# Editing a minibinder against a rubrerythrin family protein

Target, a bacterial rubrerythrin family protein: MSEKTSENLHAAYEGESKAVVRLKVFAEKAEEEGYPEVARLFRAISESEAIHARNNLRLLDVVKDTETNLSESFARETKVAAVGYGSFIPVAESEGNGKAVTMFTWARDVEEVHAGLYEKALEHLLAEELPTYYICGVCGYVSDGSLPDRCPVCGAPADRFFTQE

Starting binder, 80 residues: SKEKAKKELEKLKEKLKKAKTKKEIAKAIAEFFFKVPVNALRELLPLKEGLRNGKYKNADELVAAVREAYLKALEAQRRQ

A model of the two together, with the target as the first chain:
Amino acid sequence: MSEKTSENLHAAYEGESKAVVRLKVFAEKAEEEGYPEVARLFRAISESEAIHARNNLRLLDVVKDTETNLSESFARETKVAAVGYGSFIPVAESEGNGKAVTMFTWARDVEEVHAGLYEKALEHLLAEELPTYYICGVCGYVSDGSLPDRCPVCGAPADRFFTQE
Amino acid sequence: SKEKAKKELEKLKEKLKKAKTKKEIAKAIAEFFFKVPVNALRELLPLKEGLRNGKYKNADELVAAVREAYLKALEAQRRQ
Repeated sequence: MSEKTSENLHAAYEGESKAVVRLKVFAEKAEEEGYPEVARLFRAISESEAIHARNNLRLLDVVKDTETNLSESFARETKVAAVGYGSFIPVAESEGNGKAVTMFTWARDVEEVHAGLYEKALEHLLAEELPTYYICGVCGYVSDGSLPDRCPVCGAPADRFFTQE
Repeated sequence: SKEKAKKELEKLKEKLKKAKTKKEIAKAIAEFFFKVPVNALRELLPLKEGLRNGKYKNADELVAAVREAYLKALEAQRRQ
């Protein structure tokens, strides 16, 4: 595959992936404002973008075997928490942006929790136990196997959690 | 490193002597592989099957199986 086509696939994948999330947020806003017909459109196009992103990702040959994908994802999670969000917080503090400080702190803390989830996933594999994950809809904290009374990262109540199979 | 793997196998042996359930055994083994720098997911499949089928009679047999899986994963990495 040519270097230029590979660059174009990367650019397409990145833009499509960003659009997936952006359109989901636009759909939430449309629901809040009383435009459910427009919200449906945003969600439909979001799904279309997700399919494009998946197809481009597969052409980029970054989907490997599960062992490789798991190892790489674990390494990325530990690096993102320490190097990424940890470096953003002092900058937001110096700028007086308290909302961004809160969001970056939540993300850092959540990403640190993800590292422990990878170790527990090996345990589940060996024990032949399919886990139930509970996800905080406010900050993204993931609990393995139990629904907490309150999110330990952001304090959100239990009714803000949803499950993922 | 070889020295770290030997230390972690000794810790594993002590944990397996105390383990009473399949879940406790699985946790101890997962902790070992998480601490040693090896991609062993594929090598865990025989361990999973053996645990399911009651293949291992005592902690020593389990440690030997884990050590063998670790060495096999190391060999696979060296060939790449």

The target site spans two helical stretches, one around Glu67 to Phe74 and another around Glu119 to Ala127, followed by a loop bearing Glu128 and Glu129. The binder meets this mix of hydrophobic and acidic side chains with helices 2 and 3 and the loop between them. Nothing here is measured: every structure and every effect on binding is a computational prediction.

Each candidate makes one edit to the best design so far.

## The scaffold and the connecting loop

The first candidate puts alanine in place of Leu62, a helix 4 residue with no stable target contact. It would seem that this leaves predicted affinity lower. No reliable binding pose emerges, perhaps because the leucine supports the binder's own fold.

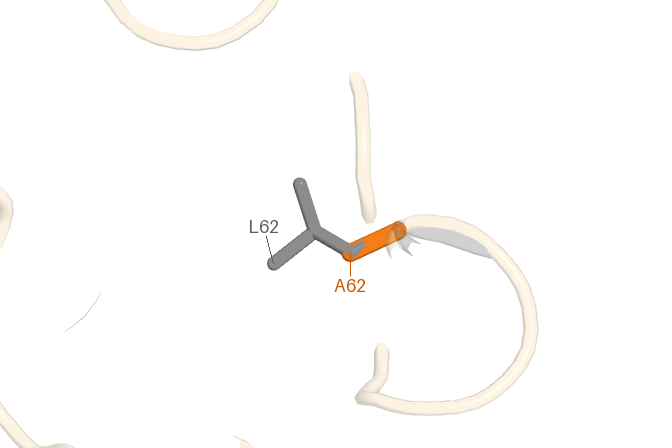
Alanine (orange) in place of binder Leu62 (gray), with no target residue, otherwise blue, close enough to draw. Only one of the repeated predictions is pictured each time, with dashes for its possible hydrogen bonds; a bond that most other predictions lack is treated as absent in the text.

Next comes proline in place of Ala40, a loop residue that grazes target Glu67. In the computational screen, this edit is predicted to strengthen binding, and it is kept. Pro40 only brushes target Leu122, so the benefit may come from stiffening the loop in a useful shape.

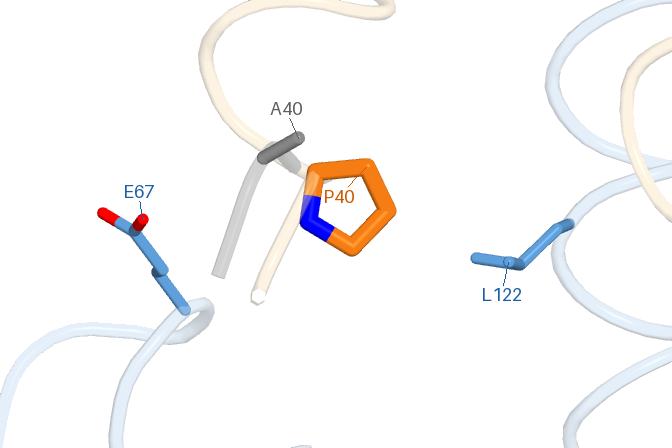
Proline in place of binder Ala40, with target Glu67 and Leu122.

## Along the target's leucines and acidic edge

On helix 3, tyrosine goes in place of Leu44, which rests against target Leu122, Leu125 and Leu126. When it enters the best design so far, predicted binding declines sharply. The complex cannot be modelled confidently; a large ring with a polar tip probably fits poorly among these leucines.

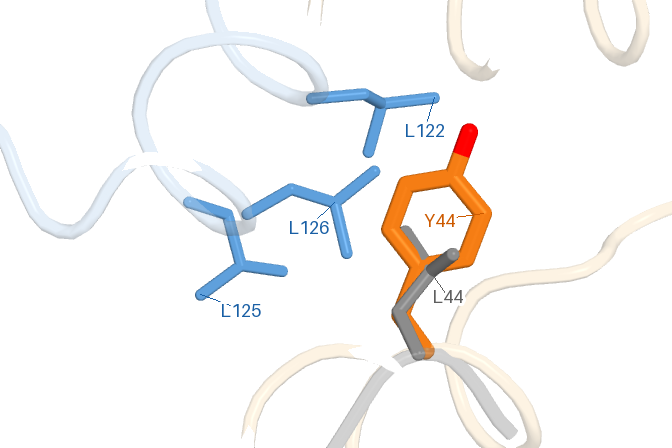
Tyrosine in place of binder Leu44, with target Leu122, Leu125 and Leu126.

Lysine in place of Ile29 changes a helix 2 residue that lies against target Leu126. The result is a large loss in computed binding, with no dependable pose. The likely cost is putting a charge into a hydrophobic contact.

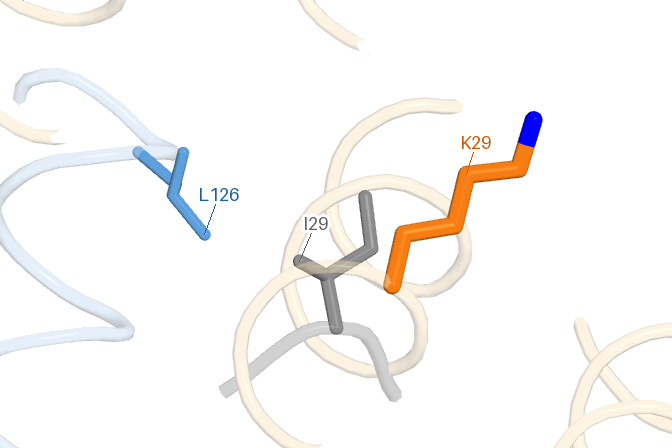
Lysine in place of binder Ile29, laid onto the earlier pose, with target Leu126.

Binder Arg52, on helix 3, lies against target Glu128 and forms a salt bridge with it. Asparagine in place of Arg52 would seem to leave predicted affinity far lower. The binder's placement becomes uncertain, plausibly because a short, neutral amide cannot reproduce arginine's pairing with the carboxylate.

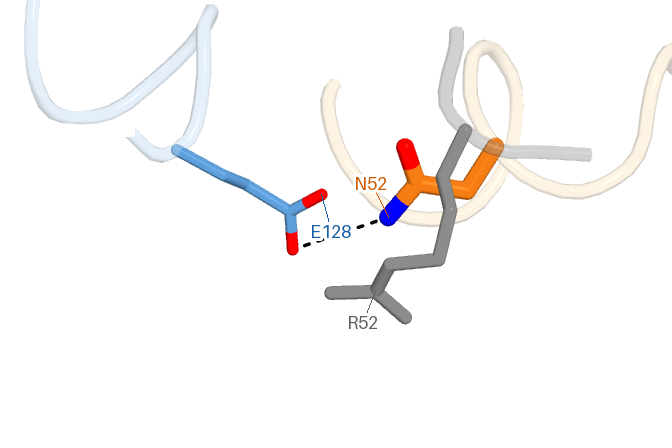
Asparagine in place of binder Arg52, with target Glu128.

In the binder's loop, asparagine goes in place of Leu41, which contacts target Thr66, Glu67 and Leu70. The screen predicts much weaker binding. No trustworthy pose results, suggesting that this position needs hydrophobic bulk to seat the loop.

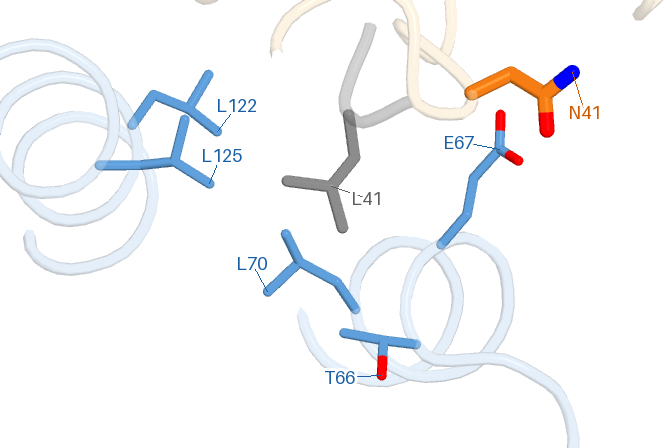
Asparagine in place of binder Leu41, laid onto the earlier pose, with target Thr66, Glu67, Leu70, Leu122 and Leu125.

Binder Ala30, on helix 2, sits against target Leu122 and Glu123. When tyrosine is introduced in place of Ala30, modelled binding drops steeply. There is no convincing pose, and the helices probably approach too closely here to admit a ring.

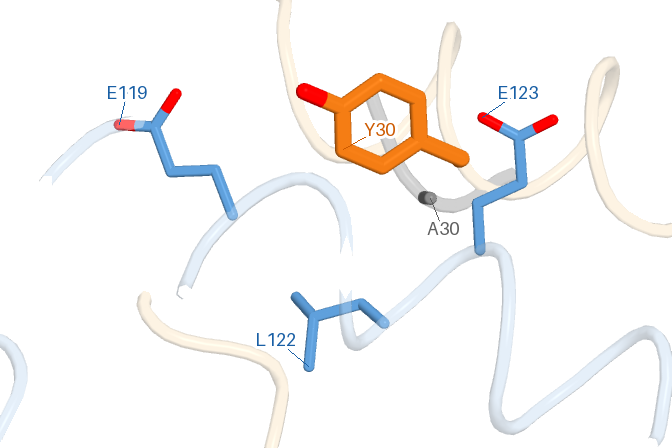
Tyrosine in place of binder Ala30, with target Glu119, Leu122 and Glu123.

Another candidate has glutamate in place of Arg52, the salt-bridge partner of target Glu128. Predicted binding shows a large loss relative to the best design so far. The pose is unresolved, but turning a charge pair into two neighbouring acids is a likely cause.

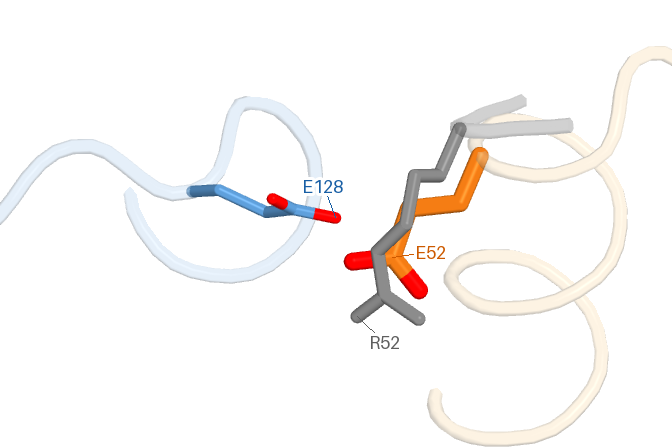
Glutamate in place of binder Arg52, with target Glu128.

## The binder's loop and helix 3

Phenylalanine in place of Leu41 revisits the loop's contact with target Thr66, Glu67 and Leu70. This appears to leave predicted affinity higher, and Phe41 is carried forward with Pro40. The ring meets target Leu70, Ser71, Phe74, Tyr118 and Leu122, so its larger hydrophobic surface may help by bridging both target helices.

Elsewhere, binder Ala26, Phe33 and Phe34 gain contacts with target Glu123, Leu122 and Tyr118, respectively. Binder Asn39 loses a hydrogen bond to the backbone of target Glu67, and binder Leu44 parts from target Leu126.

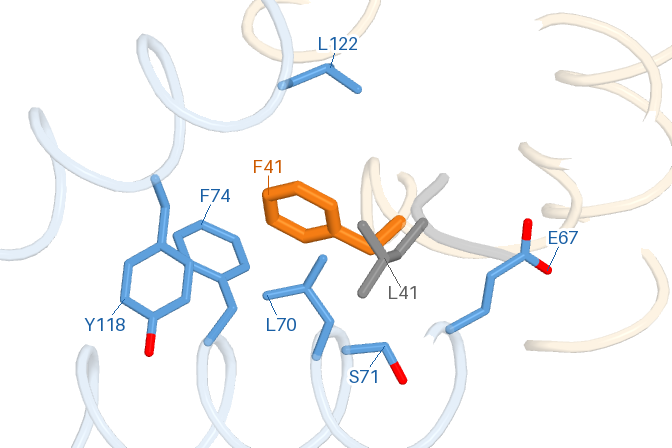
Phenylalanine in place of binder Leu41, the old binder laid onto the new pose, with target Leu70, Ser71, Phe74, Tyr118 and Leu122.

Lysine in place of Arg52 offers target Glu128 a different positive partner. The screen predicts weaker binding. Lys52 retains both the packing and the salt bridge, so the contacts do not explain the difference. Arginine's broad guanidinium group may simply pair better with the carboxylate.

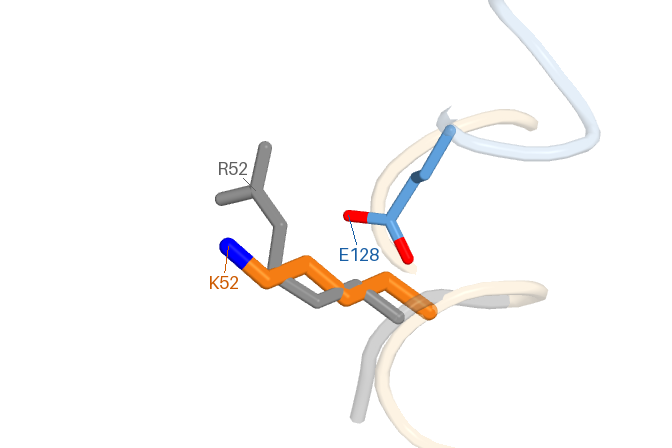
Lysine in place of binder Arg52, with target Glu128.

Binder Leu45, on helix 3, makes a backbone hydrogen bond to target Glu67. When lysine is introduced in place of Leu45, predicted binding improves, and the edit stays. Lys45 makes the same bond, so no new contact accounts for the gain. Added positive charge may suit this acidic surface.

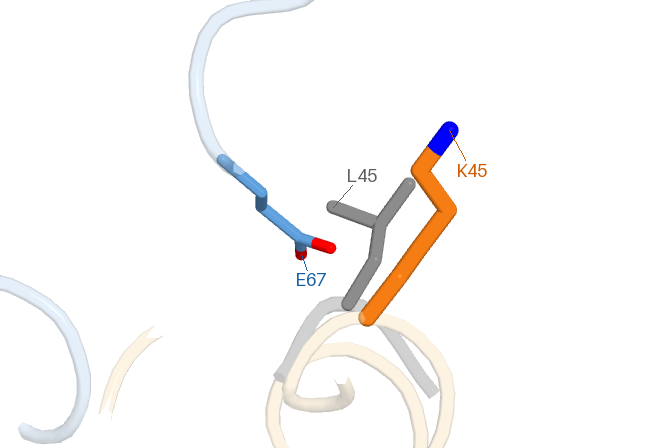
Lysine in place of binder Leu45, with target Glu67.

Glycine in place of Pro37 alters a loop position with no persistent target contact. The result is a gain in computed binding, and this becomes the best design so far. Gly37 makes no lasting contact either, but binder Asn39 now meets target Phe74, while binder Pro40 leaves that ring and binder Lys45 loses its backbone bond to target Glu67. Glycine's flexibility may let the loop settle differently.

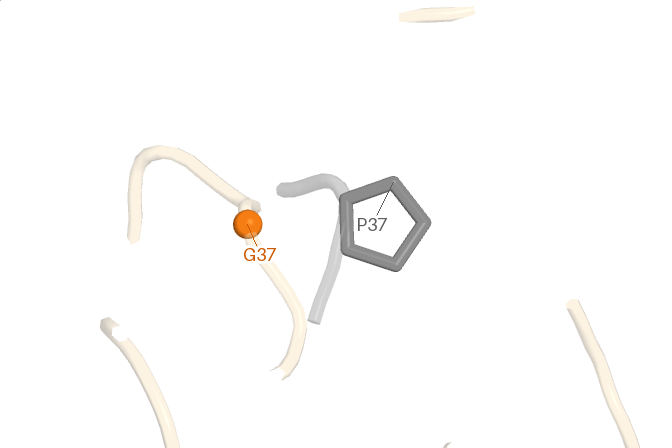
Glycine in place of binder Pro37, with no target residue close enough to draw.

## Around target Phe74 and Leu122

Glycine in place of Ala30 removes the methyl group facing target Leu122 and Glu123. It would seem that predicted affinity ends up lower. Gly30 only skims target Leu122, and although binder Pro40 gains contact there, binder Phe34 loses target Phe74, Tyr118 and Leu122. Alanine probably fills a small space while also steadying the helix.

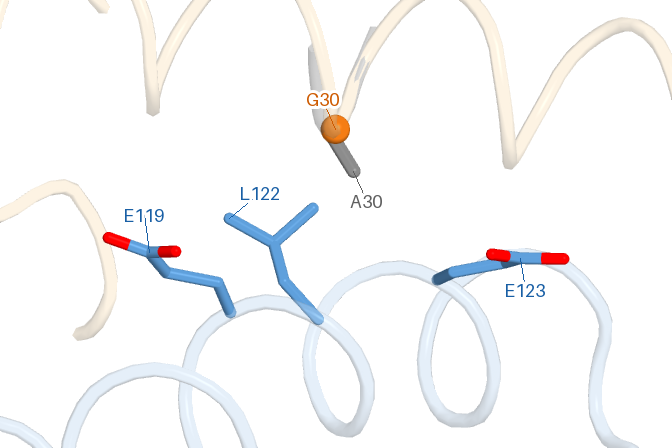
Glycine in place of binder Ala30, with target Glu119, Leu122 and Glu123.

On helix 2, histidine goes in place of Phe34, which touches target Phe74, Tyr118, Glu119 and Leu122. This is predicted to weaken binding. His34 contacts only target Glu119, with a hydrogen bond, and binder Arg42 gains a hydrogen bond to target Thr68. These polar additions apparently do not repay the lost hydrophobic packing.

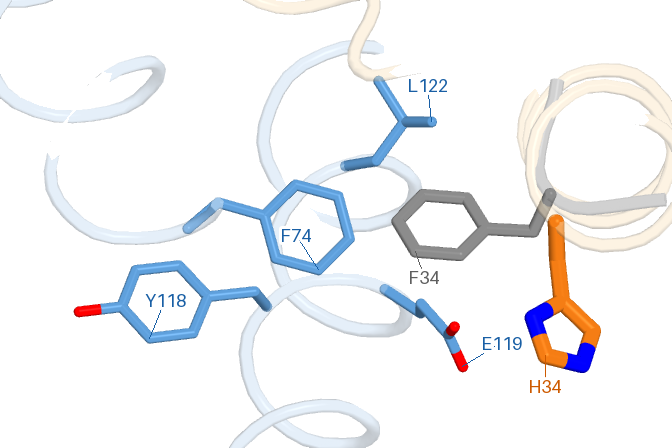
Histidine in place of binder Phe34, with target Phe74, Tyr118, Glu119 and Leu122.

Binder Pro40 has only a glancing contact with target Leu122. When tryptophan is introduced in place of Pro40, modelled binding falls a long way. The large ring finds no stable target contact, and the loop may also lose the shape that proline encourages.

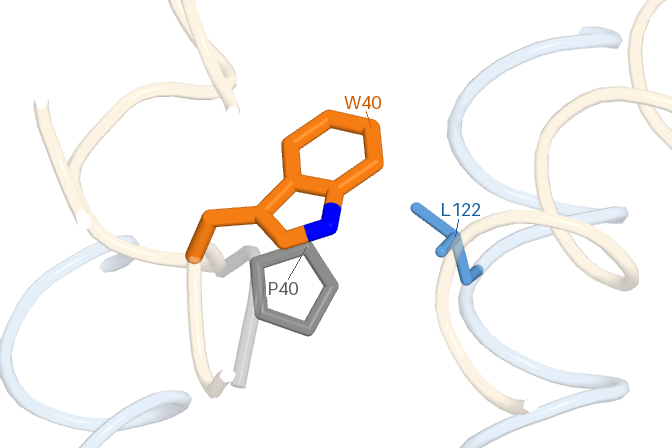
Tryptophan in place of binder Pro40, with target Leu122.

Tyrosine in place of Phe34 adds a hydroxyl to the ring lying among target Phe74, Tyr118, Glu119 and Leu122. The result is a loss in predicted binding. Tyr34 keeps only target Glu119, although binder Pro40 gains packing against target Leu122. As with histidine, a more polar ring seems ill suited to this patch.

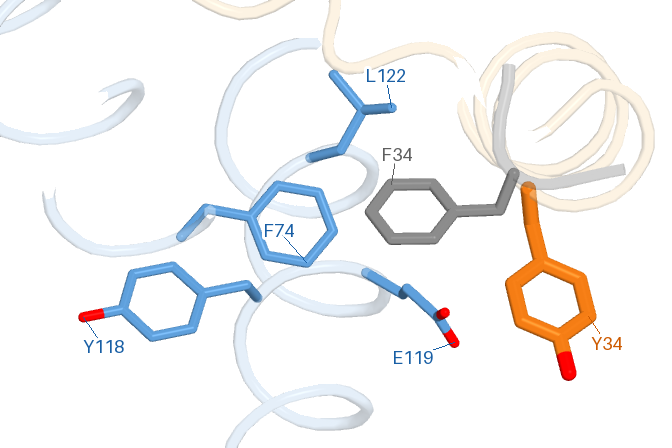
Tyrosine in place of binder Phe34, with target Phe74, Tyr118, Glu119 and Leu122.

Binder Asn39 hydrogen-bonds to the backbone and side chain of target Ser71, and rests against that serine and target Phe74. Phenylalanine in place of Asn39 appears to leave predicted affinity far lower. Phe39 touches target Phe74 and Leu122 but makes neither hydrogen bond. Binder Phe34 loses target Tyr118 and Leu122, and binder Lys48 trades its salt bridge with target Glu128 for simple packing. The edit probably removes a polar anchor and crowds the neighbouring ring.

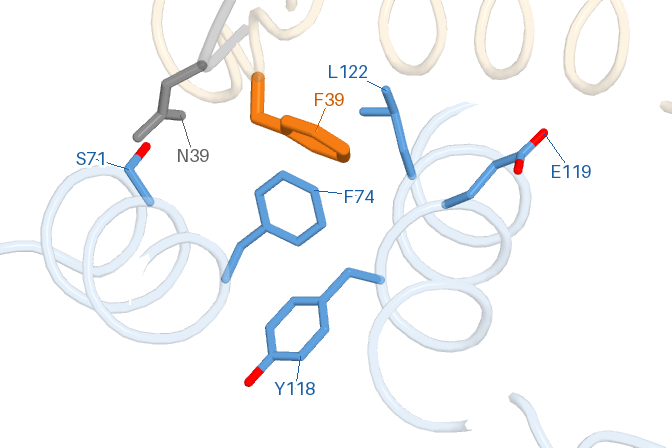
Phenylalanine in place of binder Asn39, the old binder laid onto the new pose, with target Ser71, Phe74, Tyr118, Glu119 and Leu122.

## The whole interface

The best design overall carries Gly37, Pro40, Phe41 and Lys45. Its interface is modelled with confidence, and its predicted binding is far better than the starting design's.

Its sequence: SKEKAKKELEKLKEKLKKAKTKKEIAKAIAEFFFKVGVNPFRELKPLKEGLRNGKYKNADELVAAVREAYLKALEAQRRQ

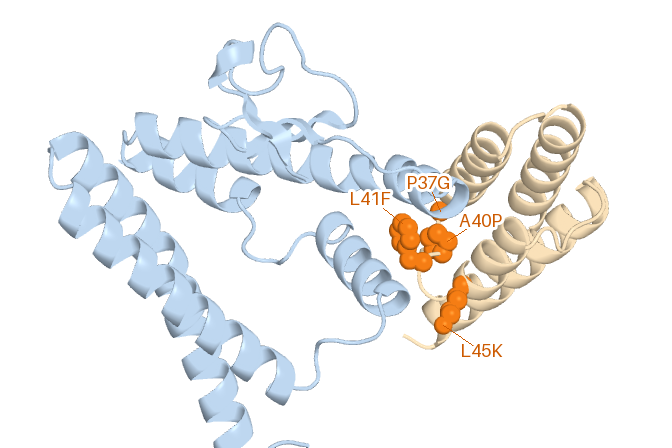
The final complex, with the target pale blue, the binder pale orange and side chains that differ from the start as orange spheres.

The predictions favor a hydrophobic centre, with binder Phe34 and Phe41 covering target Phe74, Tyr118 and Leu122. Beside them, binder Ile29 and Leu44 supply aliphatic contacts to the target's leucines, and position 30 does best with alanine's single methyl. In the binder's loop, they favor Asn39 for hydrogen bonds to target Ser71, with Gly37 and Pro40 probably setting the shape. Toward the acidic rim, they favor positive binder residues, notably Arg52 opposite target Glu128 and Lys45 against target Glu67.

The binder edits to avoid, by these predictions, are polar groups at 29, 34 or 41, large rings at 30, 39, 40 or 44, glycine at 30, and trimming the scaffold's Leu62. At 52, neutral asparagine and acidic glutamate cost the most, and even lysine falls short of arginine.